Interviewer: Which residue stands out at this site on the PqqD family protein from Eubacteriales?

Designer: An arginine on a target strand, offering a positive charge beside a patch of hydrophobic side chains. All structures and binding effects here are computed and would need experimental confirmation.

Interviewer: The target sequence is: MRTNKDFVKRNIGGENILVAVGDASQIFNGMISLNTVASFIWDNVDECGDVDKLVKRVLETFEIDEETARKDVEGFTGEFMQLGMIIEN

The starting design, a 76-residue minibinder, is: SEENIEKLFEEFIKAAKSPSEEADKIIAKILKKLKKIFGPDISEEEMYEKVKQYLPDASEQDLQEAASFIIFMFQQ

Modelled complex:
């Protein structure tokens, strides 16, 4: 899996938001707010490439159990694949 | 009551279209001012009418997207 480069994360007033970038005539489309864990998962999708590696990285960074980390990673990546923000390889 | 409301909306759209760390800081400052001017409870439809009032020559896409984003950020 990899991130879709038509979406970028911006930090505005301390909020991490994922926005679509389009041609030069667009400003904001497909806005989603990312909490701390979601923002971390987004930043690591390209390097990790799969759910198991993402889960490992979440466990190394956050004080949460594996079941919770796996649910969060699977939920985030699954939803973002459905929205087209994450692409299967 | 600000004669600069037009300038705030114009600068907002410009910063939104040219992503950068500086643009994000500009947007954050503008959002604070707009929230103070219009209040946090203004509806998206009302915000659209305000942006259109001050920027009547802006594209329909810019008007809709600006209003939607401002209201989205007011809720954060």
């Amino acid at each position: 899996m990899r991130t879709n480069k038509d979406f970028v994360k911006r930090n505005i007033g301390g909020e991490n938001i994922l926005v679509a970038v389009g041609d030069a005539s667009q400003i904001f489309n497909g806005m989603i707010s990312l909490n701390t864990v979601a923002s971390f998962i987004w930043d690591n999708v390209d390097e990790c490439g799969d759910v198991d590696k993402l889960v490992k990285r979440v466990l190394e960074t956050f004080e949460i159990d594996e079941e919770t980390a796996r649910k969060d990673v699977e939920g985030f990546t699954g939803e973002f694949m459905q929205l087209g923000m994450i692409i299967e390889n | 009551s600000e004669e600069n409301i037009e300038k705030l909306f114009e600068e907002f759209i410009k910063a939104a279209k040219s992503p950068s760390e500086e643009a994000d800081k500009i947007i954050a400052k503008i959002l604070k001012k707009l929230k103070k001017i219009f209040g946090p409870d203004i509806s998206e439809e009302e915000m659209y009418e305000k942006v259109k009032q001050y920027l009547p020559d802006a594209s329909e896409q810019d008007l809709q997207e600006a209003a939607s984003f401002i209201i989205f950020m007011f809720q954060q």

How do they meet?

Designer: That arginine, Arg10, forms a salt bridge with binder Asp24 and hydrogen bonds with the backbone of binder Ala15 and Ala16. On the binder's fourth helix, Phe69, Phe72 and Met73 cover a patch including target Ile12, Ile17 and Met31. This design is our first parent, the best so far, against which a variant is judged.

Interviewer: What would you anticipate from histidine in place of binder Gln61?

Designer: Essentially no change in predicted binding. The glutamine, on the fourth helix, only grazes target Ser25 and Gln26, and histidine makes no lasting contact, so little seems to be at stake.

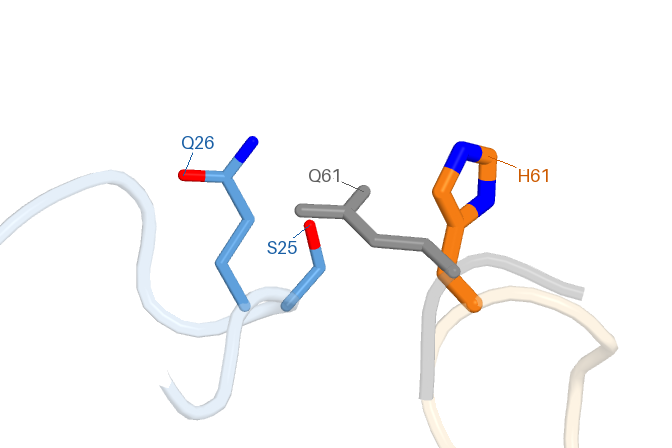
Histidine in place of Gln61 near target Ser25 and Gln26, with the old side chain gray, the new one orange and target residues blue. Here and below, any dashes link polar atoms that lie close in one sampled model; the description keeps to bonds found in a majority of the models.

Interviewer: Does glutamine in place of binder Lys17, with leucine in place of Phe72, impair binding?

Designer: Yes, predicted binding is impaired. Lys17 rests on target Ile27, whereas glutamine just brushes Ser25. Phe72 spans target Ile17, Met31, Ile32 and Ser33, but leucine reaches only Met31, and binder Gln76 loses its hydrogen bond to Ser33. The missing ring is a plausible cause, though this pair cannot separate the substitutions.

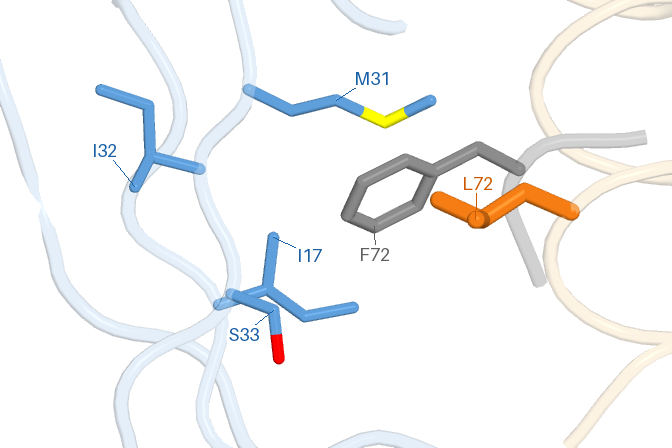
Leucine in place of Phe72, with target Ile17, Met31, Ile32 and Ser33.

Interviewer: With asparagine in place of binder Ala23, does it attach better?

Designer: No, about as before in the prediction. This second-helix alanine hardly reaches target Arg10, and asparagine finds no steady partner. The parent stays.

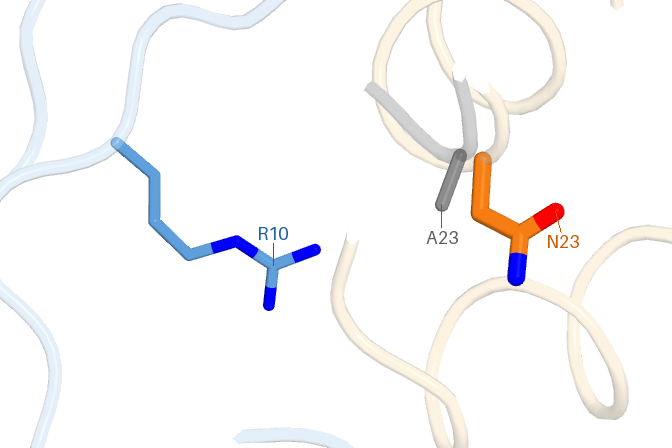
Asparagine in place of Ala23, near target Arg10.

Interviewer: Does glutamate in place of binder Gln61, with asparagine in place of Gln64, do anything to binding?

Designer: Not really, the pair is computed to be neutral. Position 61 gives up its faint touch on target Ser25 and Gln26, and position 64 has no stable contact before or after. The added charge apparently has nothing to pair with.

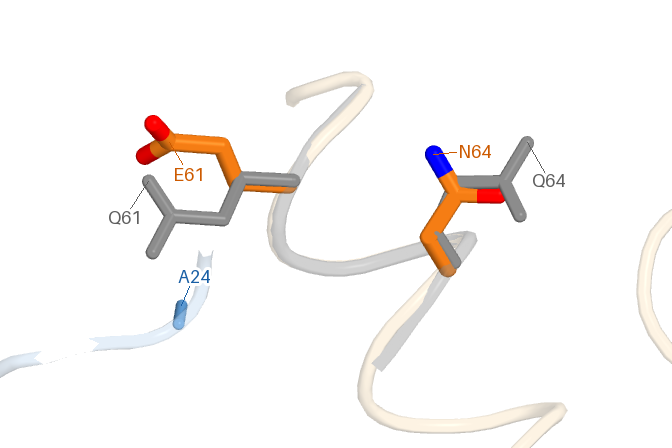
Glutamate in place of Gln61 and asparagine in place of Gln64 near target Ala24, with the old binder laid onto the new pose.

Interviewer: What would you expect from leucine in place of both Phe12 and Ile13 on the binder's first helix?

Designer: Probably nothing for binding strength. Neither residue at position 12 engages the target. At 13, packing against target Ile27 fades to a light touch, and binder Phe69 leaves target Ile17. These losses seem tolerable, but the variant offers no advantage.

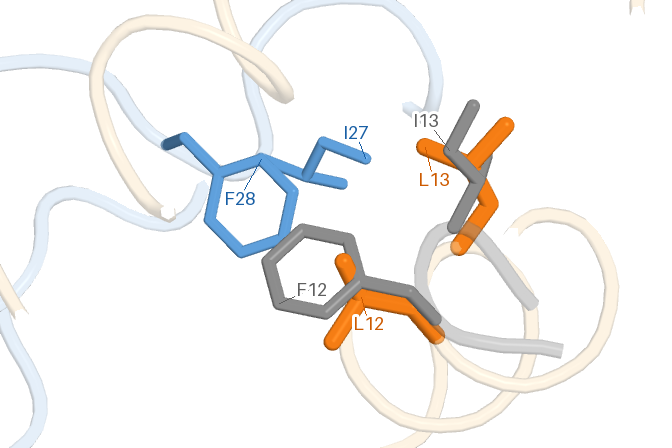
Leucine in place of Ile13 and of Phe12, with target Ile27 and Phe28.

Interviewer: Is tyrosine in place of binder Phe12, with asparagine in place of Ala28, a gain in affinity?

Designer: No, it reduces predicted affinity. Position 12 still has no steady target contact. Ala28, on the second helix, sits against target Ile12, while asparagine lies against Gly13 instead. Binder Phe69 also loses target Ile17, and Phe72 loses Ile32. A larger, polar group may fit poorly here, though the tyrosine could contribute.

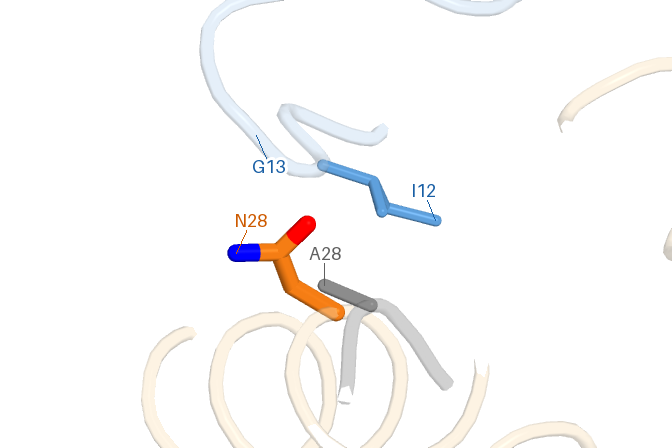
Asparagine in place of Ala28, with target Ile12 and Gly13.

Interviewer: And what would you anticipate from valine in place of binder Ala28, alone?

Designer: A decline in modelled binding. Valine keeps the contact with target Ile12, yet binder Phe72 again comes away from Ile32. Since polar and hydrophobic replacements both accompany that loss, I infer that size matters: alanine may let the helices settle closely onto the target.

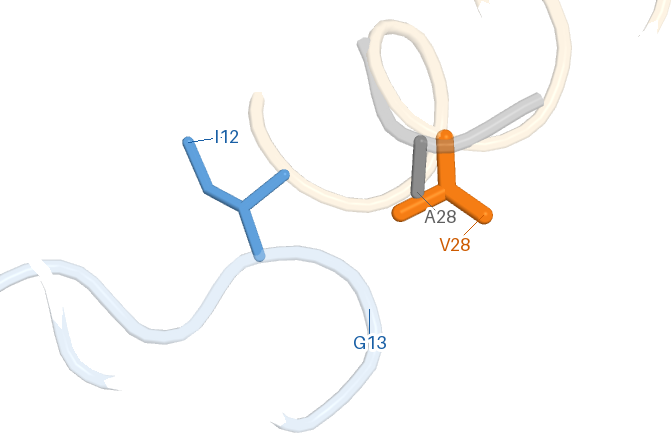
Valine in place of Ala28, with target Ile12 and Gly13.

Interviewer: Does leucine in place of binder Lys17, with isoleucine in place of Phe69, impair binding?

Designer: Yes, it is predicted to. Leucine drops the lysine's contact with target Ile27. Phe69 touches target Ile12, Ile17, Phe28 and Met31, and isoleucine retains only the last two. A new hydrogen bond from binder Gln61 to target Ser25 evidently doesn't compensate. Reduced hydrophobic coverage could explain this, but neither substitution is isolated.

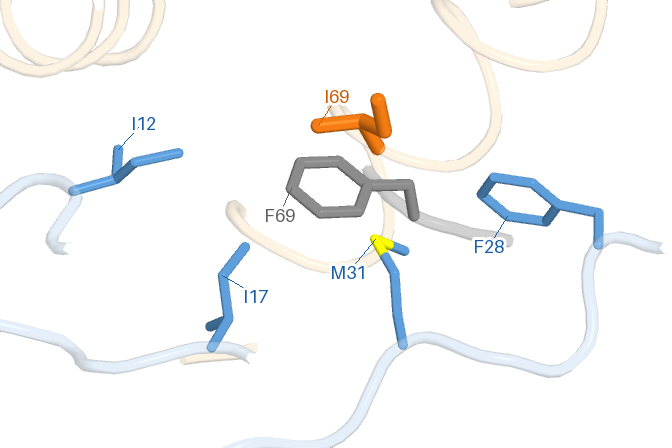
Isoleucine in place of Phe69, with target Ile12, Ile17, Phe28 and Met31.

Interviewer: With aspartate in place of binder Glu11 and serine in place of Ala15, does it attach better?

Designer: Yes, it is predicted to attach better, and this variant becomes the parent. The contacts don't explain why. Both positions are on the first helix, where 11 stays clear of the target and 15 keeps the same backbone hydrogen bond to target Arg10.

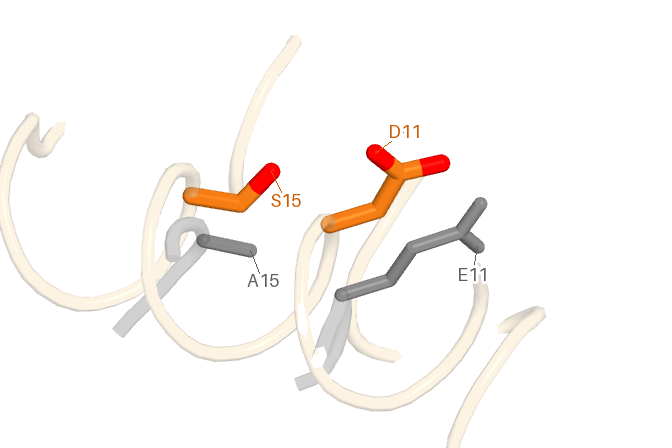
Serine in place of Ala15 and aspartate in place of Glu11, with no target residue close enough to be drawn.

Interviewer: Does alanine back in place of binder Ser15, with asparagine in place of Glu65, do anything?

Designer: Not really, the computed effect is neutral. The bond to target Arg10 persists, as suits a backbone interaction. In this parent, Glu65 on the fourth helix leans on target Phe28, and asparagine does likewise. Serine may be dispensable, unless the two effects cancel. The parent keeps Ser15 and Glu65.

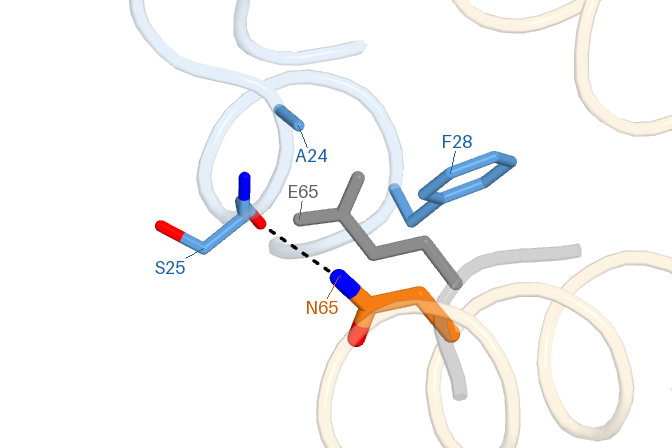
Asparagine in place of Glu65, with target Ala24, Ser25 and Phe28.

Interviewer: What should aspartate in place of binder Glu65 do to binding strength?

Designer: Probably nothing. The shorter acid leaves target Phe28 and only skims Gln26 and Ile27, which suggests the glutamate's packing contributes little.

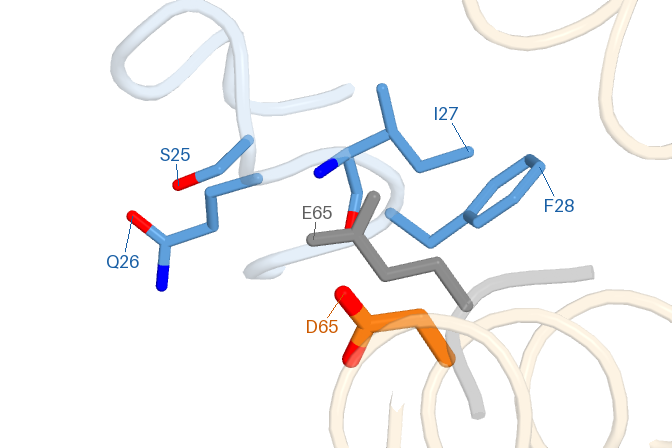
Aspartate in place of Glu65, with target Ser25, Gln26, Ile27 and Phe28.

Interviewer: Is alanine in place of binder Leu31 a gain-of-affinity substitution?

Designer: No, predicted affinity falls sharply. This second-helix leucine has only a glancing contact with target Ile12, which alanine lacks. But binder Phe69 also loses target Ile17 and Phe28, and Phe72 loses Ser33. I infer that Leu31 props up those rings from within the binder, so a residue can matter while making little direct contact.

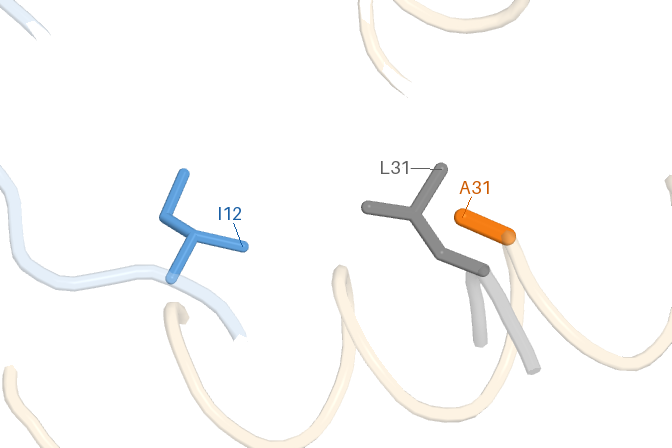
Alanine in place of Leu31, near target Ile12.

Interviewer: What outcome would you anticipate for arginine in place of binder Phe69?

Designer: A large predicted decline. The phenylalanine nestles among target Ile12, Ile17, Phe28 and Met31, while the arginine variant has no reliable bound arrangement to inspect. Burying a charge among those hydrophobic groups would presumably be costly.

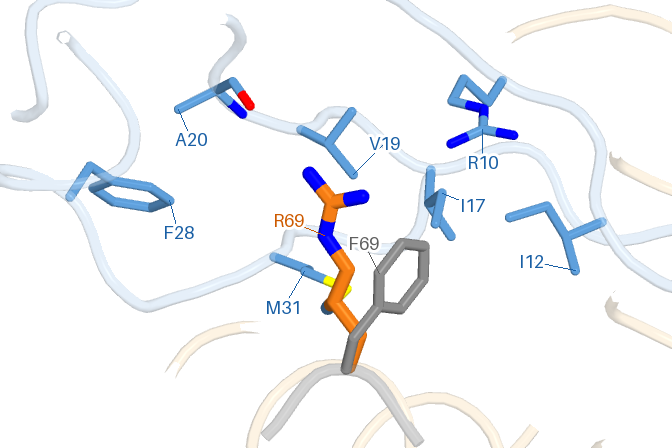
Arginine in place of Phe69, with target residues including Ile12, Ile17, Phe28 and Met31.

Interviewer: Does leucine in place of binder Phe72, by itself, impair binding?

Designer: Yes, severely, in the prediction. Leucine again holds target Met31 but lets go of Ile17, Ile32 and Ser33. Binder Asp24 loses its contacts with target Asn11, and Met73 shifts from target Ile17 to Glu15, although Lys17 gains a hydrogen bond to the backbone of target Ser25. Hydrophobicity alone seems insufficient here without the ring's breadth.

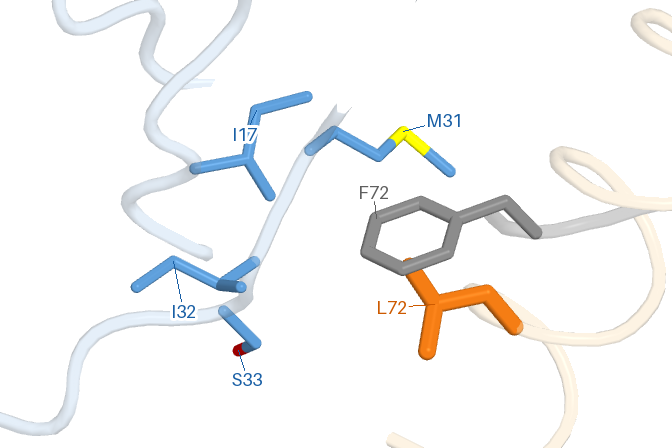
Leucine in place of Phe72, with target Ile17, Met31, Ile32 and Ser33.

Interviewer: With methionine in place of binder Asp24 and leucine in place of Phe69, does it attach better?

Designer: No, it is predicted to attach far less well, with no trustworthy placement on the target. Asp24, on the second helix, pairs with target Arg10 and hydrogen bonds to the backbone of Asn11, and methionine is suited to neither role. Leucine also removes the ring from the hydrophobic patch. Either loss, or both, could be responsible.

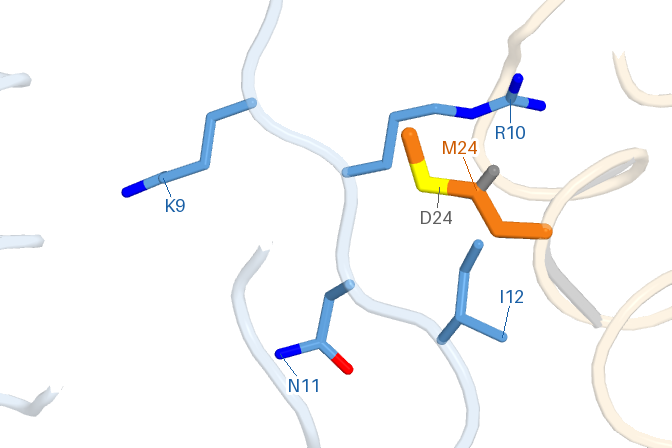
Methionine in place of Asp24 near target Lys9, Arg10, Asn11 and Ile12, with the variant laid onto the parent's pose.

Interviewer: Does tyrosine in place of binder Glu65 do anything to binding?

Designer: Yes, it strengthens predicted binding, giving us a new parent. Where glutamate rests only on target Phe28, tyrosine lies against Val19, Ser25 and Met31 and hydrogen bonds to the backbone of Ala20. Binder Phe69 gives up target Phe28, and Asp24 packs less against Arg10 while keeping the salt bridge. A long ring with a polar tip seems to exploit a surface that glutamate, aspartate and asparagine leave mostly unused.

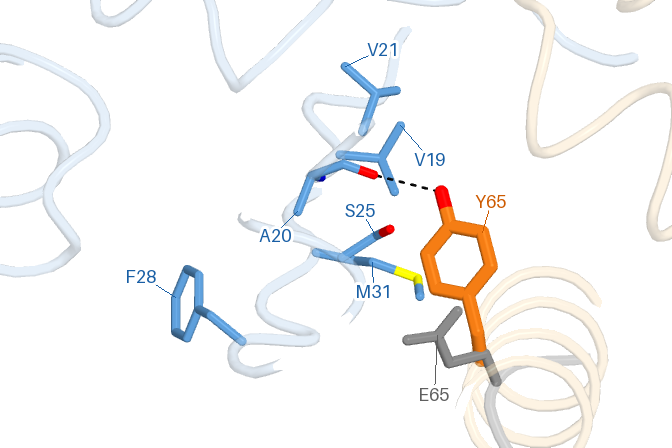
Tyrosine in place of Glu65, with target Val19, Ala20, Val21, Ser25, Phe28 and Met31.

Interviewer: What would you expect tryptophan in place of binder Met73 to do?

Designer: Probably weaken binding. Methionine touches both target Ile12 and Ile17. Tryptophan keeps Ile12 and adds a hydrogen bond to its backbone, but loses Ile17, while binder Asp24 regains packing on Arg10. A flexible chain may fit the two isoleucines better than a bulky, rigid ring.

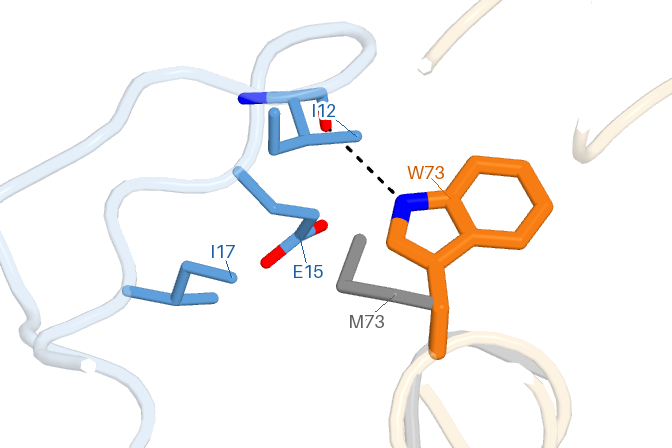
Tryptophan in place of Met73, with target Ile12, Glu15 and Ile17.

Interviewer: Is tryptophan in place of binder Asp24 a gain-of-affinity substitution?

Designer: No, computed affinity drops greatly, and no dependable bound structure emerges. Aspartate supplies the salt bridge to target Arg10, the hydrogen bond to Asn11's backbone, and packing on Asn11 and Ile12. Tryptophan is bulky and, like methionine, uncharged, so the position seems to need a compact acid.

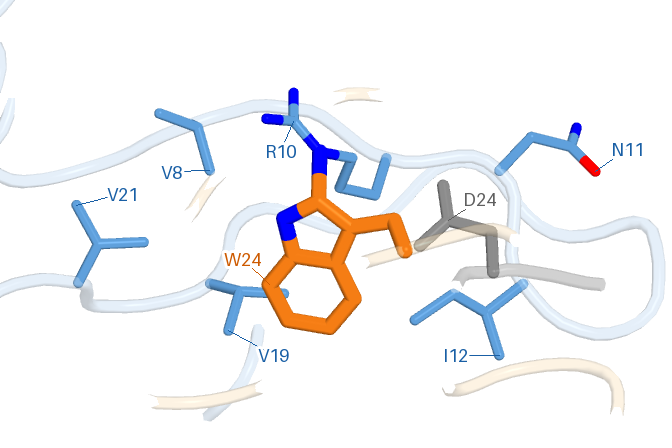
Tryptophan in place of Asp24, with target residues including Arg10, Asn11 and Ile12.

Interviewer: Which design is best overall?

Designer: The parent carrying Asp11, Ser15 and Tyr65, predicted to bind far better than the start, with a confidently modelled interface. Its sequence is: SEENIEKLFEDFIKSAKSPSEEADKIIAKILKKLKKIFGPDISEEEMYEKVKQYLPDASEQDLQYAASFIIFMFQQ

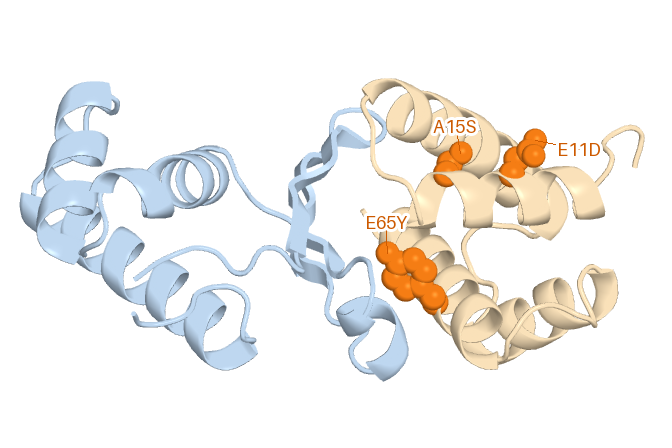
The whole final complex, with the target pale blue, the binder pale orange and side chains that differ from the start as orange spheres.

Interviewer: What does this target want from a binder?

Designer: The predictions favor a small acid at binder position 24, facing target Arg10 and Asn11, with the backbone at 15 and 16 also holding that arginine. Over target Ile12, Ile17, Met31 and Ile32, they favor phenylalanines at binder positions 69 and 72 and a flexible methionine at 73. Tyrosine at 65 extends the interface to target Val19 and the backbone of Ala20. On the second helix, they favor a small alanine at 28 and a full-sized leucine at 31.

Polar substitutions at binder positions 23, 61 and 64 make little predicted difference. The predictions argue against charge at 69, smaller side chains at 31, 69 or 72, extra bulk at 28 or 73, and hydrophobic replacements for the aspartate facing Arg10.